The starting design was a 78-residue minibinder against a ferrous iron transporter FeoA-like domain-containing protein.

Target sequence: MTPLQNLRPGHLGTLVDVQGPRTFRRRLLELGLVPGTVVRLLRHSVVHDLVEIEARGSRLSLRTSEAEQLTVSAPDS

Starting binder sequence: PPSFRYDIVRRILAGANPKGYALFADWFLREALEEAGSKEEAARFIRRMKRFAEAMGDERVVRFYEDVLEMLASEDFQ

Here is the predicted structure of the unmutated complex.
Amino acid sequence: MTPLQNLRPGHLGTLVDVQGPRTFRRRLLELGLVPGTVVRLLRHSVVHDLVEIEARGSRLSLRTSEAEQLTVSAPDS
Amino acid sequence: PPSFRYDIVRRILAGANPKGYALFADWFLREALEEAGSKEEAARFIRRMKRFAEAMGDERVVRFYEDVLEMLASEDFQ
């Protein structure tokens, strides 16, 4: 298991844990980012403090500190 | 105010494979227990959500709530 931003760009992971305050977790729930969601890492830019992912056909952006609260399983086999 | 509305749950389940379903069900139950504060209150909330899904005719969402209720009734969640 690894933080979301540590996936290889273009690779898939399954979300296995969402940490953080309840307000953050509820925001992610409304976006459909819950344990069991398959996500693809699109881009991780430390310079722009940006982690972009694709989930459920939608493109989502997180700050690096937010992405650190999301844990994914290893890439699909 | 429940963060687990029918439409959100329906969308999550539409994209779930079997592994994803199991992860979501476990997390949902943990979140519902935290929100409700007791096993009894969580069960009452989940049964209400199930009744709404039944009225909508959405058998997949109904089955999800039934599975979560079974998990809640298990010895692991007493």

The binder sat on the target through its first two helices. Its Phe4, Ile8, Ile12, Leu23, Phe24 and Trp27 covered a mostly nonpolar patch formed by target Leu29, Gly32, Val34, Pro35 and Gly36. Further along the second helix, binder Glu31, Glu34 and Glu35 formed salt bridges with a basic cluster on a target helix, comprising Arg22, Arg25 and Arg26.

All structures and binding outcomes here were computed from models of the complex, not measured. Each mutant was made from and compared with the reference, the best design so far, which was initially the starting design.

## Mutant 1: positions 3 and 24

The binder edits were serine 3 to tryptophan and phenylalanine 24 to methionine. Ser3 had hydrogen-bonded to target Arg26 and touched Leu29, while Phe24 lay against target Val34 and shared a backbone hydrogen bond with Pro35. A large loss was predicted, and the mutant could not be reliably placed on the target. Added bulk or the missing ring could have been responsible.

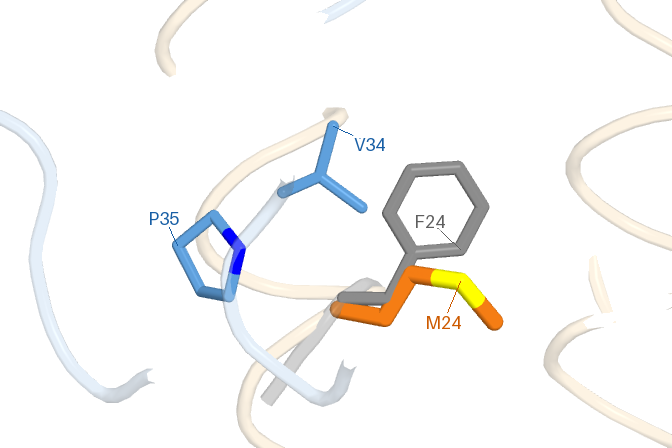
Phenylalanine 24 to methionine beside target Val34 and Pro35, with the old side chain gray, the new one orange and target residues blue. The close-ups each come from a single predicted structure, whose polar contacts are dashed; the text counts only contacts that most of the models share.

## Mutant 2: positions 23 and 35

This mutant combined leucine 23 to isoleucine with glutamate 35 to leucine. Leu23 had rested on target Pro35 and Gly36, and Glu35 had paired with target Arg22 and Arg26. The calculation strongly disfavored it and gave no dependable arrangement of the complex. The effect of altered branching could not be separated from that of lost charge.

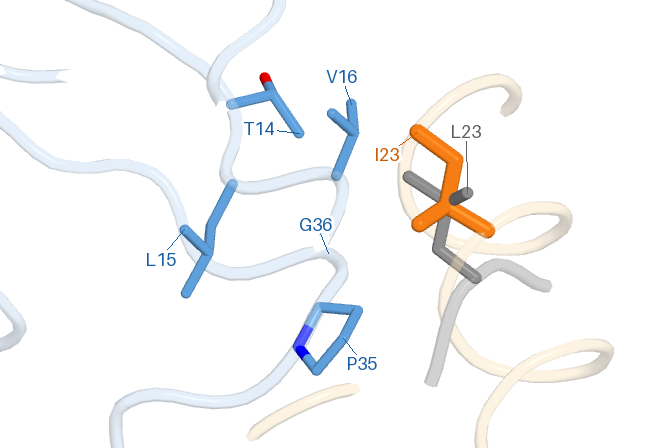
Leucine 23 to isoleucine near target Val16, Pro35 and Gly36.

## Mutant 3: positions 24 and 35

Phenylalanine 24 to methionine came with glutamate 35 to tryptophan, at residues that had met target Val34 and Pro35, and Arg22 and Arg26, respectively. The pair was predicted to impair binding severely, and the binder's placement became uncertain. Giving up a ring and a charge together may have weakened both parts of the interface.

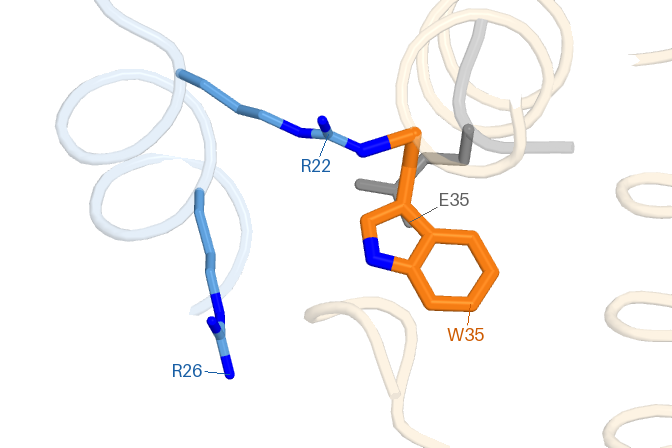
Glutamate 35 to tryptophan beside target Arg22 and Arg26.

## Mutant 4: positions 16 and 31

The edits were alanine 16 to phenylalanine, in a loop with no consistent target contact at that position, and glutamate 31 to leucine, where a salt bridge had reached target Arg25. The modelled interface improved greatly, and this mutant became the reference.

Phe16 touched target Gly36, and binder Leu31 lay along target Arg22 and Arg25. Binder Phe4 gained contact with target Glu30, and binder Leu23 with target Val16. Against this, binder Ser3 stopped packing against target Arg26, binder Arg5 approached that like charge, and binder Glu35 lost its bridge to target Arg22. Arginine has a hydrocarbon stem beneath its charged tip, and leucine plausibly suited that surface, although neither edit was tested alone.

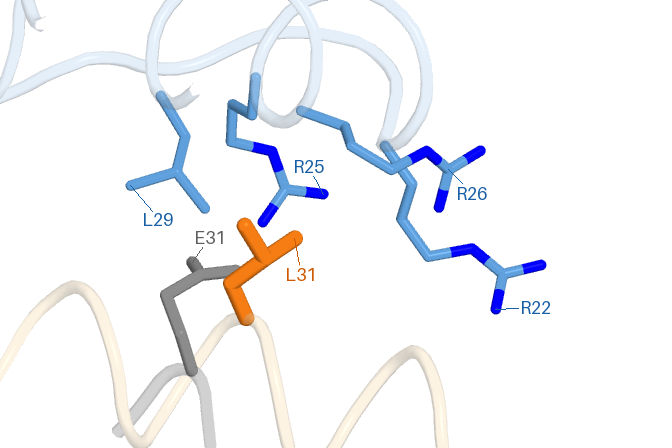
Glutamate 31 to leucine among target Arg22, Arg25, Arg26 and Leu29.

## Mutant 5: position 16

Phenylalanine 16 to serine replaced the loop residue that had touched target Gly36. The result was a predicted gain, and Ser16 was carried forward. Serine made no lasting target contact, so the contacts did not explain the gain, though a small polar residue may suit the loop better. This also pointed to binder Leu31 as the likelier source of the previous improvement.

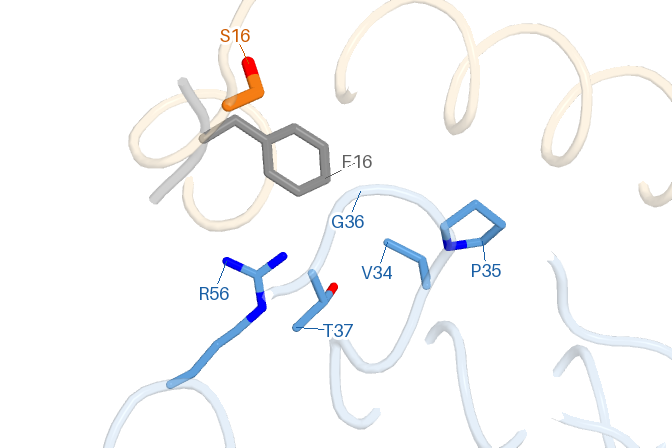
Phenylalanine 16 to serine near target Pro35, Gly36 and Thr37.

## Mutant 6: positions 8, 20 and 24

Isoleucine 8 to asparagine, glycine 20 to asparagine and phenylalanine 24 to methionine were made together. On the target, Ile8 had covered Leu29 and Glu30, Gly20 had grazed Pro35 and Gly36, and Phe24 had met Leu29 and Val34. The mutant was heavily disfavored by the calculation, with no trustworthy placement. Polar amides probably fit the nonpolar patch poorly, but Met24 was also suspect, having now appeared in three large losses.

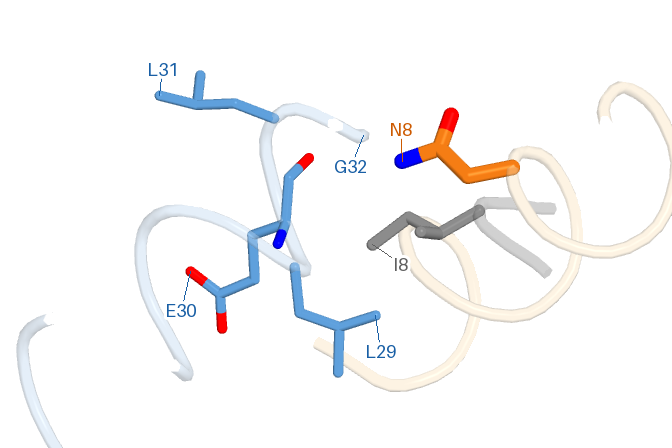
Isoleucine 8 to asparagine, with the mutant laid onto the reference's pose, near target Leu29, Glu30 and Gly32.

## Mutant 7: positions 5, 32 and 34

The edits were arginine 5 to methionine, alanine 32 to threonine and glutamate 34 to aspartate. Arg5 had only brushed target Leu29, and Ala32 had no regular target partner. Glu34 had bridged to target Arg25 and met Arg22 through packing and a backbone hydrogen bond. The set was computed to be favorable, and all three edits entered the reference.

Met5 settled against target Leu29, Thr32 stayed off the interface, and Asp34 kept the bridge and packing without the hydrogen bond. Exchanging a positive charge near a basic surface for a nonpolar contact may have helped, but no edit was isolated.

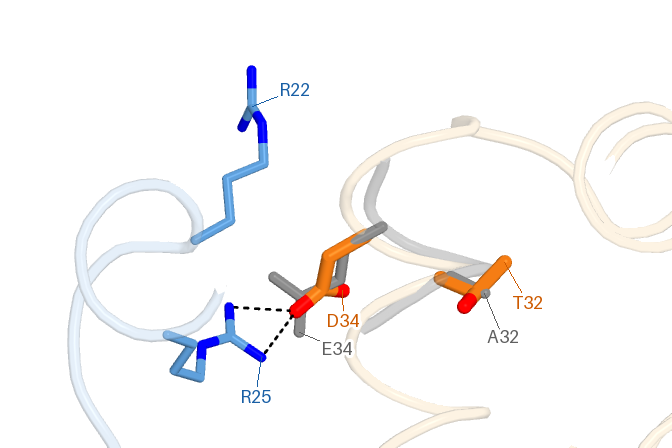
Glutamate 34 to aspartate and alanine 32 to threonine, with target Arg22 and Arg25.

## Mutant 8: position 27

Tryptophan 27 to tyrosine changed a residue that had spanned target Val18, Arg25, Leu29, Val34 and Pro35 and hydrogen-bonded to the Val18 backbone. The modelled interface deteriorated, so Trp27 stayed.

Tyrosine lost the hydrogen bond and the Leu29 contact. Binder Phe28 and Leu31 also parted from target Leu29 and Arg22, respectively, although binder Leu23 gained target Gly36. The indole apparently offered both breadth and a well-placed NH donor, which tyrosine could not reproduce.

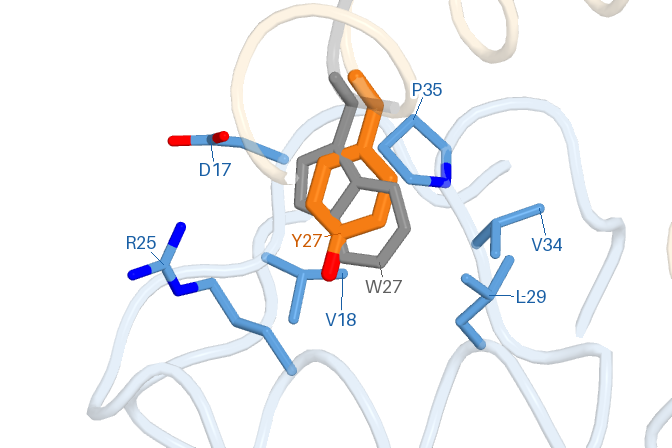
Tryptophan 27 to tyrosine among target Val18, Arg25, Leu29, Val34 and Pro35.

## Mutant 9: positions 49 and 55

Methionine 49 to tyrosine and alanine 55 to glutamine altered third-helix residues that had no persistent contact with the target. Predicted binding was essentially unchanged, and the reference was kept. Neither new residue engaged the target, which probably explained the indifference.

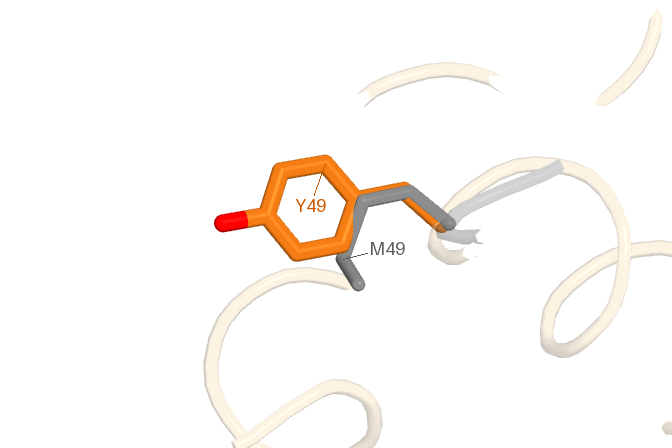
Methionine 49 to tyrosine, with no target residue close enough to draw.

## Mutant 10: positions 23 and 24

Leucine 23 to glutamine was paired with phenylalanine 24 to glutamine. Leu23 had lain against target Val16 and Pro35, and Phe24 against target Leu29 and Val34. The predicted loss was large, and no reliable complex emerged. Burying two amides on this nonpolar surface would likely cost them hydrogen bonds to water with little in return.

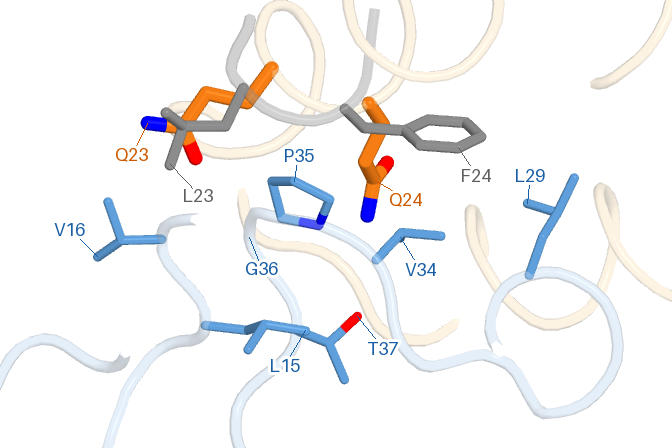
Leucine 23 to glutamine and phenylalanine 24 to glutamine near target Val16, Leu29, Val34 and Pro35.

## Mutant 11: position 31

The binder edit was leucine 31 to phenylalanine, at a residue nestled among target Arg22, Arg25 and Leu29. It was predicted to impair binding and was dropped. The ring kept target Arg25 and Leu29 but traded Arg22 for Arg26, and binder Phe28 lost contact with Leu29. The larger, flatter side chain seemed to disturb the neighboring fit.

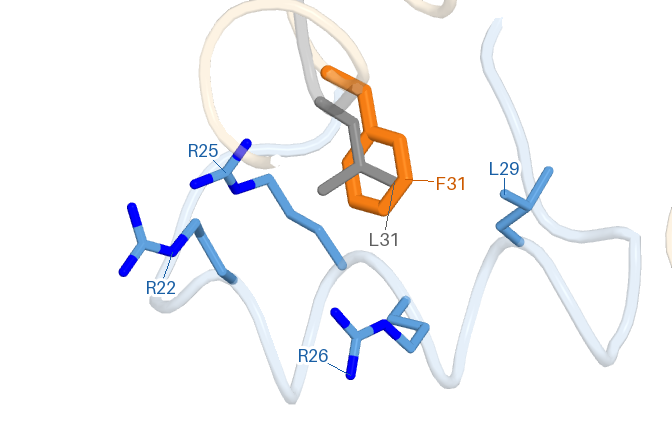
Leucine 31 to phenylalanine among target Arg22, Arg25, Arg26 and Leu29.

## Mutant 12: positions 8 and 27

Isoleucine 8 to phenylalanine accompanied tryptophan 27 to phenylalanine. Ile8 had touched target Leu29 and Glu30, while Trp27 had covered the nonpolar patch and bonded to the backbone of target Val18. The modelled interface deteriorated sharply.

Phe8 exchanged target Glu30 for Gly32, and Phe27 kept tryptophan's packing partners but lost the hydrogen bond. Binder Ile12 lost target Gly32, and binder Phe24 and Phe28 both lost target Leu29. New contacts from binder Leu23 and Leu31 to target Gly36 and Arg26, respectively, did not compensate. Crowding at position 8 and the missing donor may both have contributed.

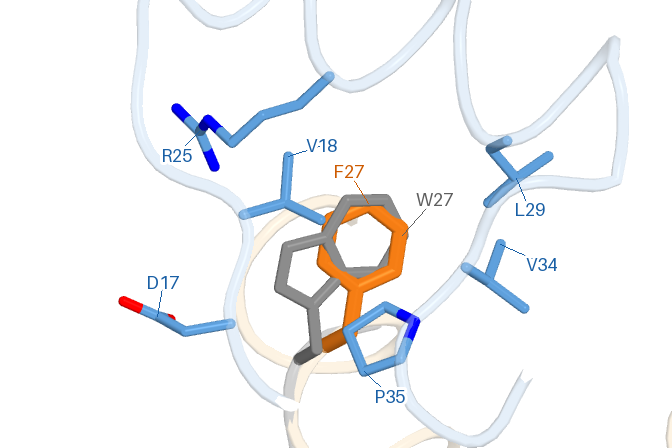
Tryptophan 27 to phenylalanine among target Val18, Arg25, Leu29, Val34 and Pro35.

## Mutant 13: positions 4, 28 and 31

This mutant carried phenylalanine 4 to methionine, phenylalanine 28 to leucine and leucine 31 to phenylalanine. Phe4 had touched target Glu30, Phe28 target Leu29, and Leu31 target Arg22, Arg25 and Leu29. The combination was computed to be unfavorable.

Met4 held no stable contact, Leu28 scarcely reached target Leu29, and Phe31 again swapped target Arg22 for Arg26. Binder Leu23 also lost target Val16. Since Phe31 alone had given a loss, the cost of the other edits remained unclear.

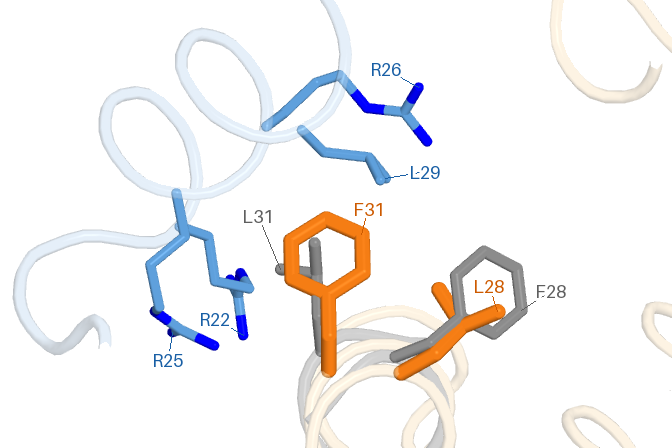
Leucine 31 to phenylalanine and phenylalanine 28 to leucine beside target Arg22, Arg25, Arg26 and Leu29.

## Mutant 14: position 34

Aspartate 34 to asparagine replaced a residue that had touched target Arg22 and formed a salt bridge with Arg25. The calculation disfavored the edit. Asn34 still touched Arg22, but the bridge was gone, as was the contact between binder Leu31 and Arg22. Because the two side chains are nearly the same shape, charge was probably what mattered.

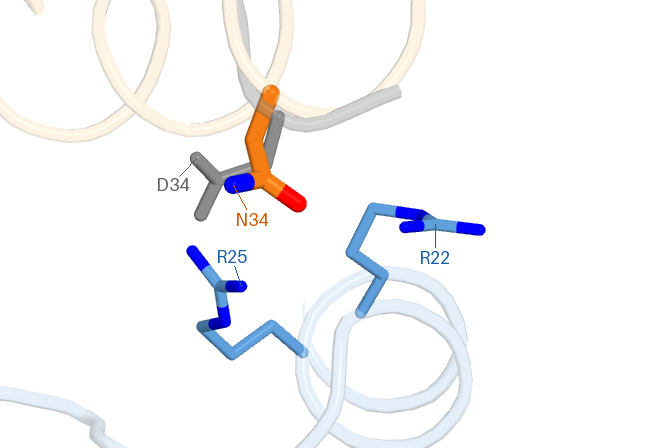
Aspartate 34 to asparagine beside target Arg22 and Arg25.

## Mutant 15: position 24

Phenylalanine 24 to glutamate changed the ring lying over target Leu29 and Val34. A large predicted loss followed, leaving the binder without a well-defined position. A carboxylate is costly to strip of water, and these nonpolar neighbors presumably offered nothing to offset that.

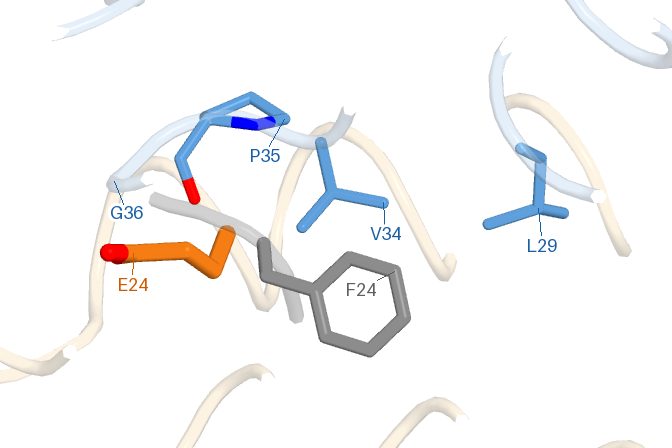
Phenylalanine 24 to glutamate near target Leu29, Val34 and Pro35.

## Mutant 16: position 12

Isoleucine 12 to lysine altered a first-helix residue that had rested on target Gly32 and Val34. It was computed to be highly unfavorable. Lys12 kept Val34 and gained a hydrogen bond to target Thr37, but lost Gly32. The new bond apparently could not repay the poorer packing and a charge beside nonpolar surface.

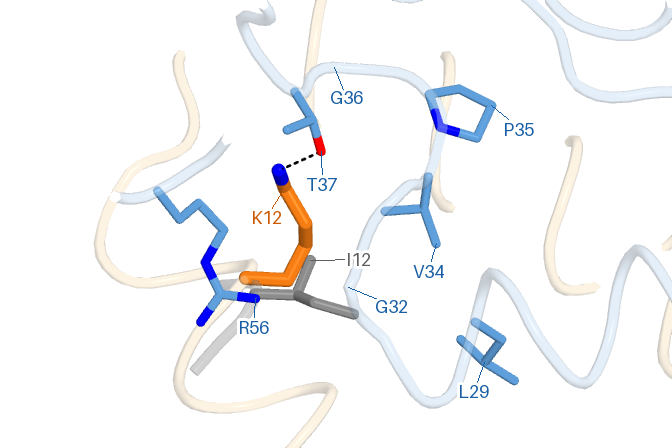
Isoleucine 12 to lysine near target Gly32, Val34 and Thr37.

## Mutant 17: position 35

Glutamate 35 to leucine was made alone, where Glu35 had touched target Arg22 and bridged to Arg26. The modelled interface was about as good as before, and Glu35 was retained. Leucine kept the Arg22 contact without the bridge, suggesting that this charge pair was dispensable. That cast suspicion on Ile23 in mutant 2, although Glu35 had also bridged to Arg22 in that earlier background.

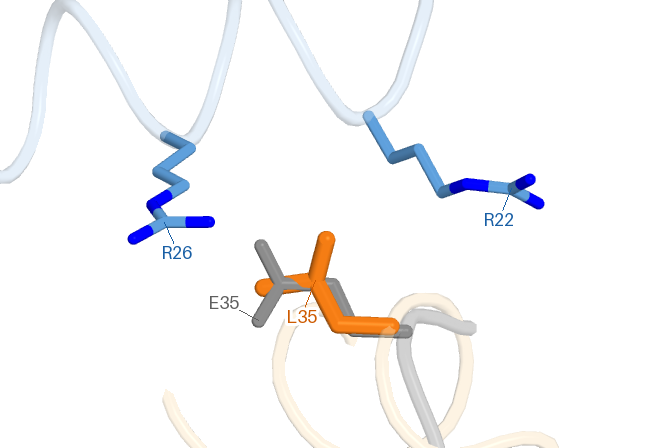
Glutamate 35 to leucine beside target Arg22 and Arg26.

## Mutant 18: positions 11 and 27

The edits were arginine 11 to glutamine and tryptophan 27 to leucine. Arg11 had made only glancing contact with target Arg56, whereas Trp27 had spanned the nonpolar patch and hydrogen-bonded to target Val18. The pair was predicted to impair binding greatly, and no credible placement was found. Loss of the indole was the likelier cause given mutant 8, though Gln11 could not be excluded.

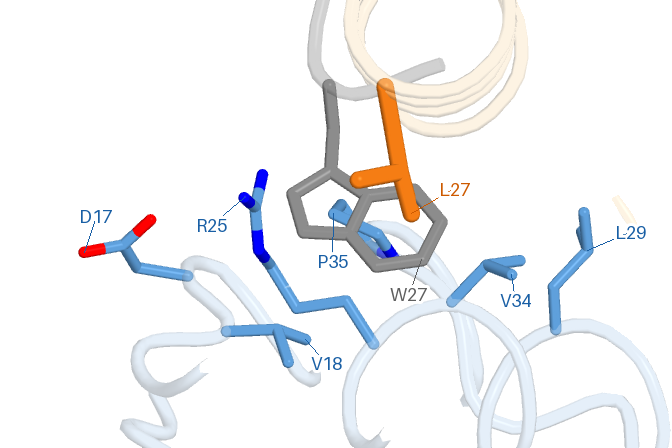
Tryptophan 27 to leucine among target Val18, Arg25, Leu29, Val34 and Pro35.

## The resulting design and the target's preferences

Mutant 7 was the best design overall, with a large predicted gain over the start. It carried Met5, Ser16, Leu31, Thr32 and Asp34.

Final binder sequence: PPSFMYDIVRRILAGSNPKGYALFADWFLRLTLDEAGSKEEAARFIRRMKRFAEAMGDERVVRFYEDVLEMLASEDFQ

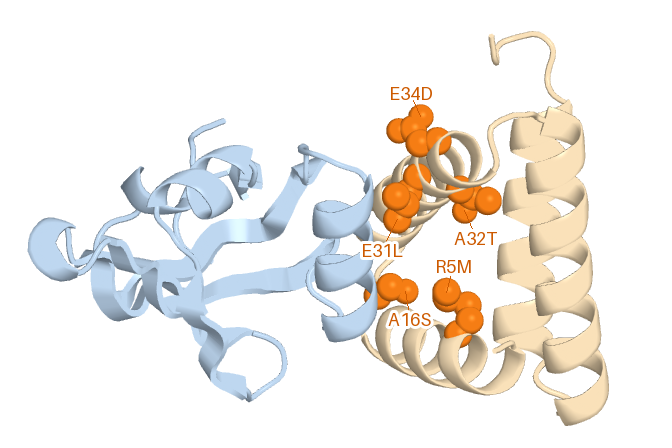
The whole final complex, with the target pale blue, the binder pale orange and side chains that differ from the start as orange spheres.

The predictions favored a closely fitted nonpolar face over target Leu29, Val34 and Pro35. At its center was binder Trp27, whose broad ring also hydrogen-bonded to the backbone of target Val18. Binder Ile12 and Phe24 appeared to need hydrophobic side chains, and were supported by Phe4, Met5, Ile8, Leu23 and Phe28, whose individual roles were not isolated. At the target's arginine cluster, the calculation favored leucine at binder position 31 against the arginine stems and an acid at position 34 paired with Arg25. The charge at position 35 appeared optional, and serine was preferred to phenylalanine at loop position 16.

The predictions argued against putting charged or polar residues on the nonpolar face, shrinking binder Trp27, placing phenylalanine at position 31 or neutralizing Asp34.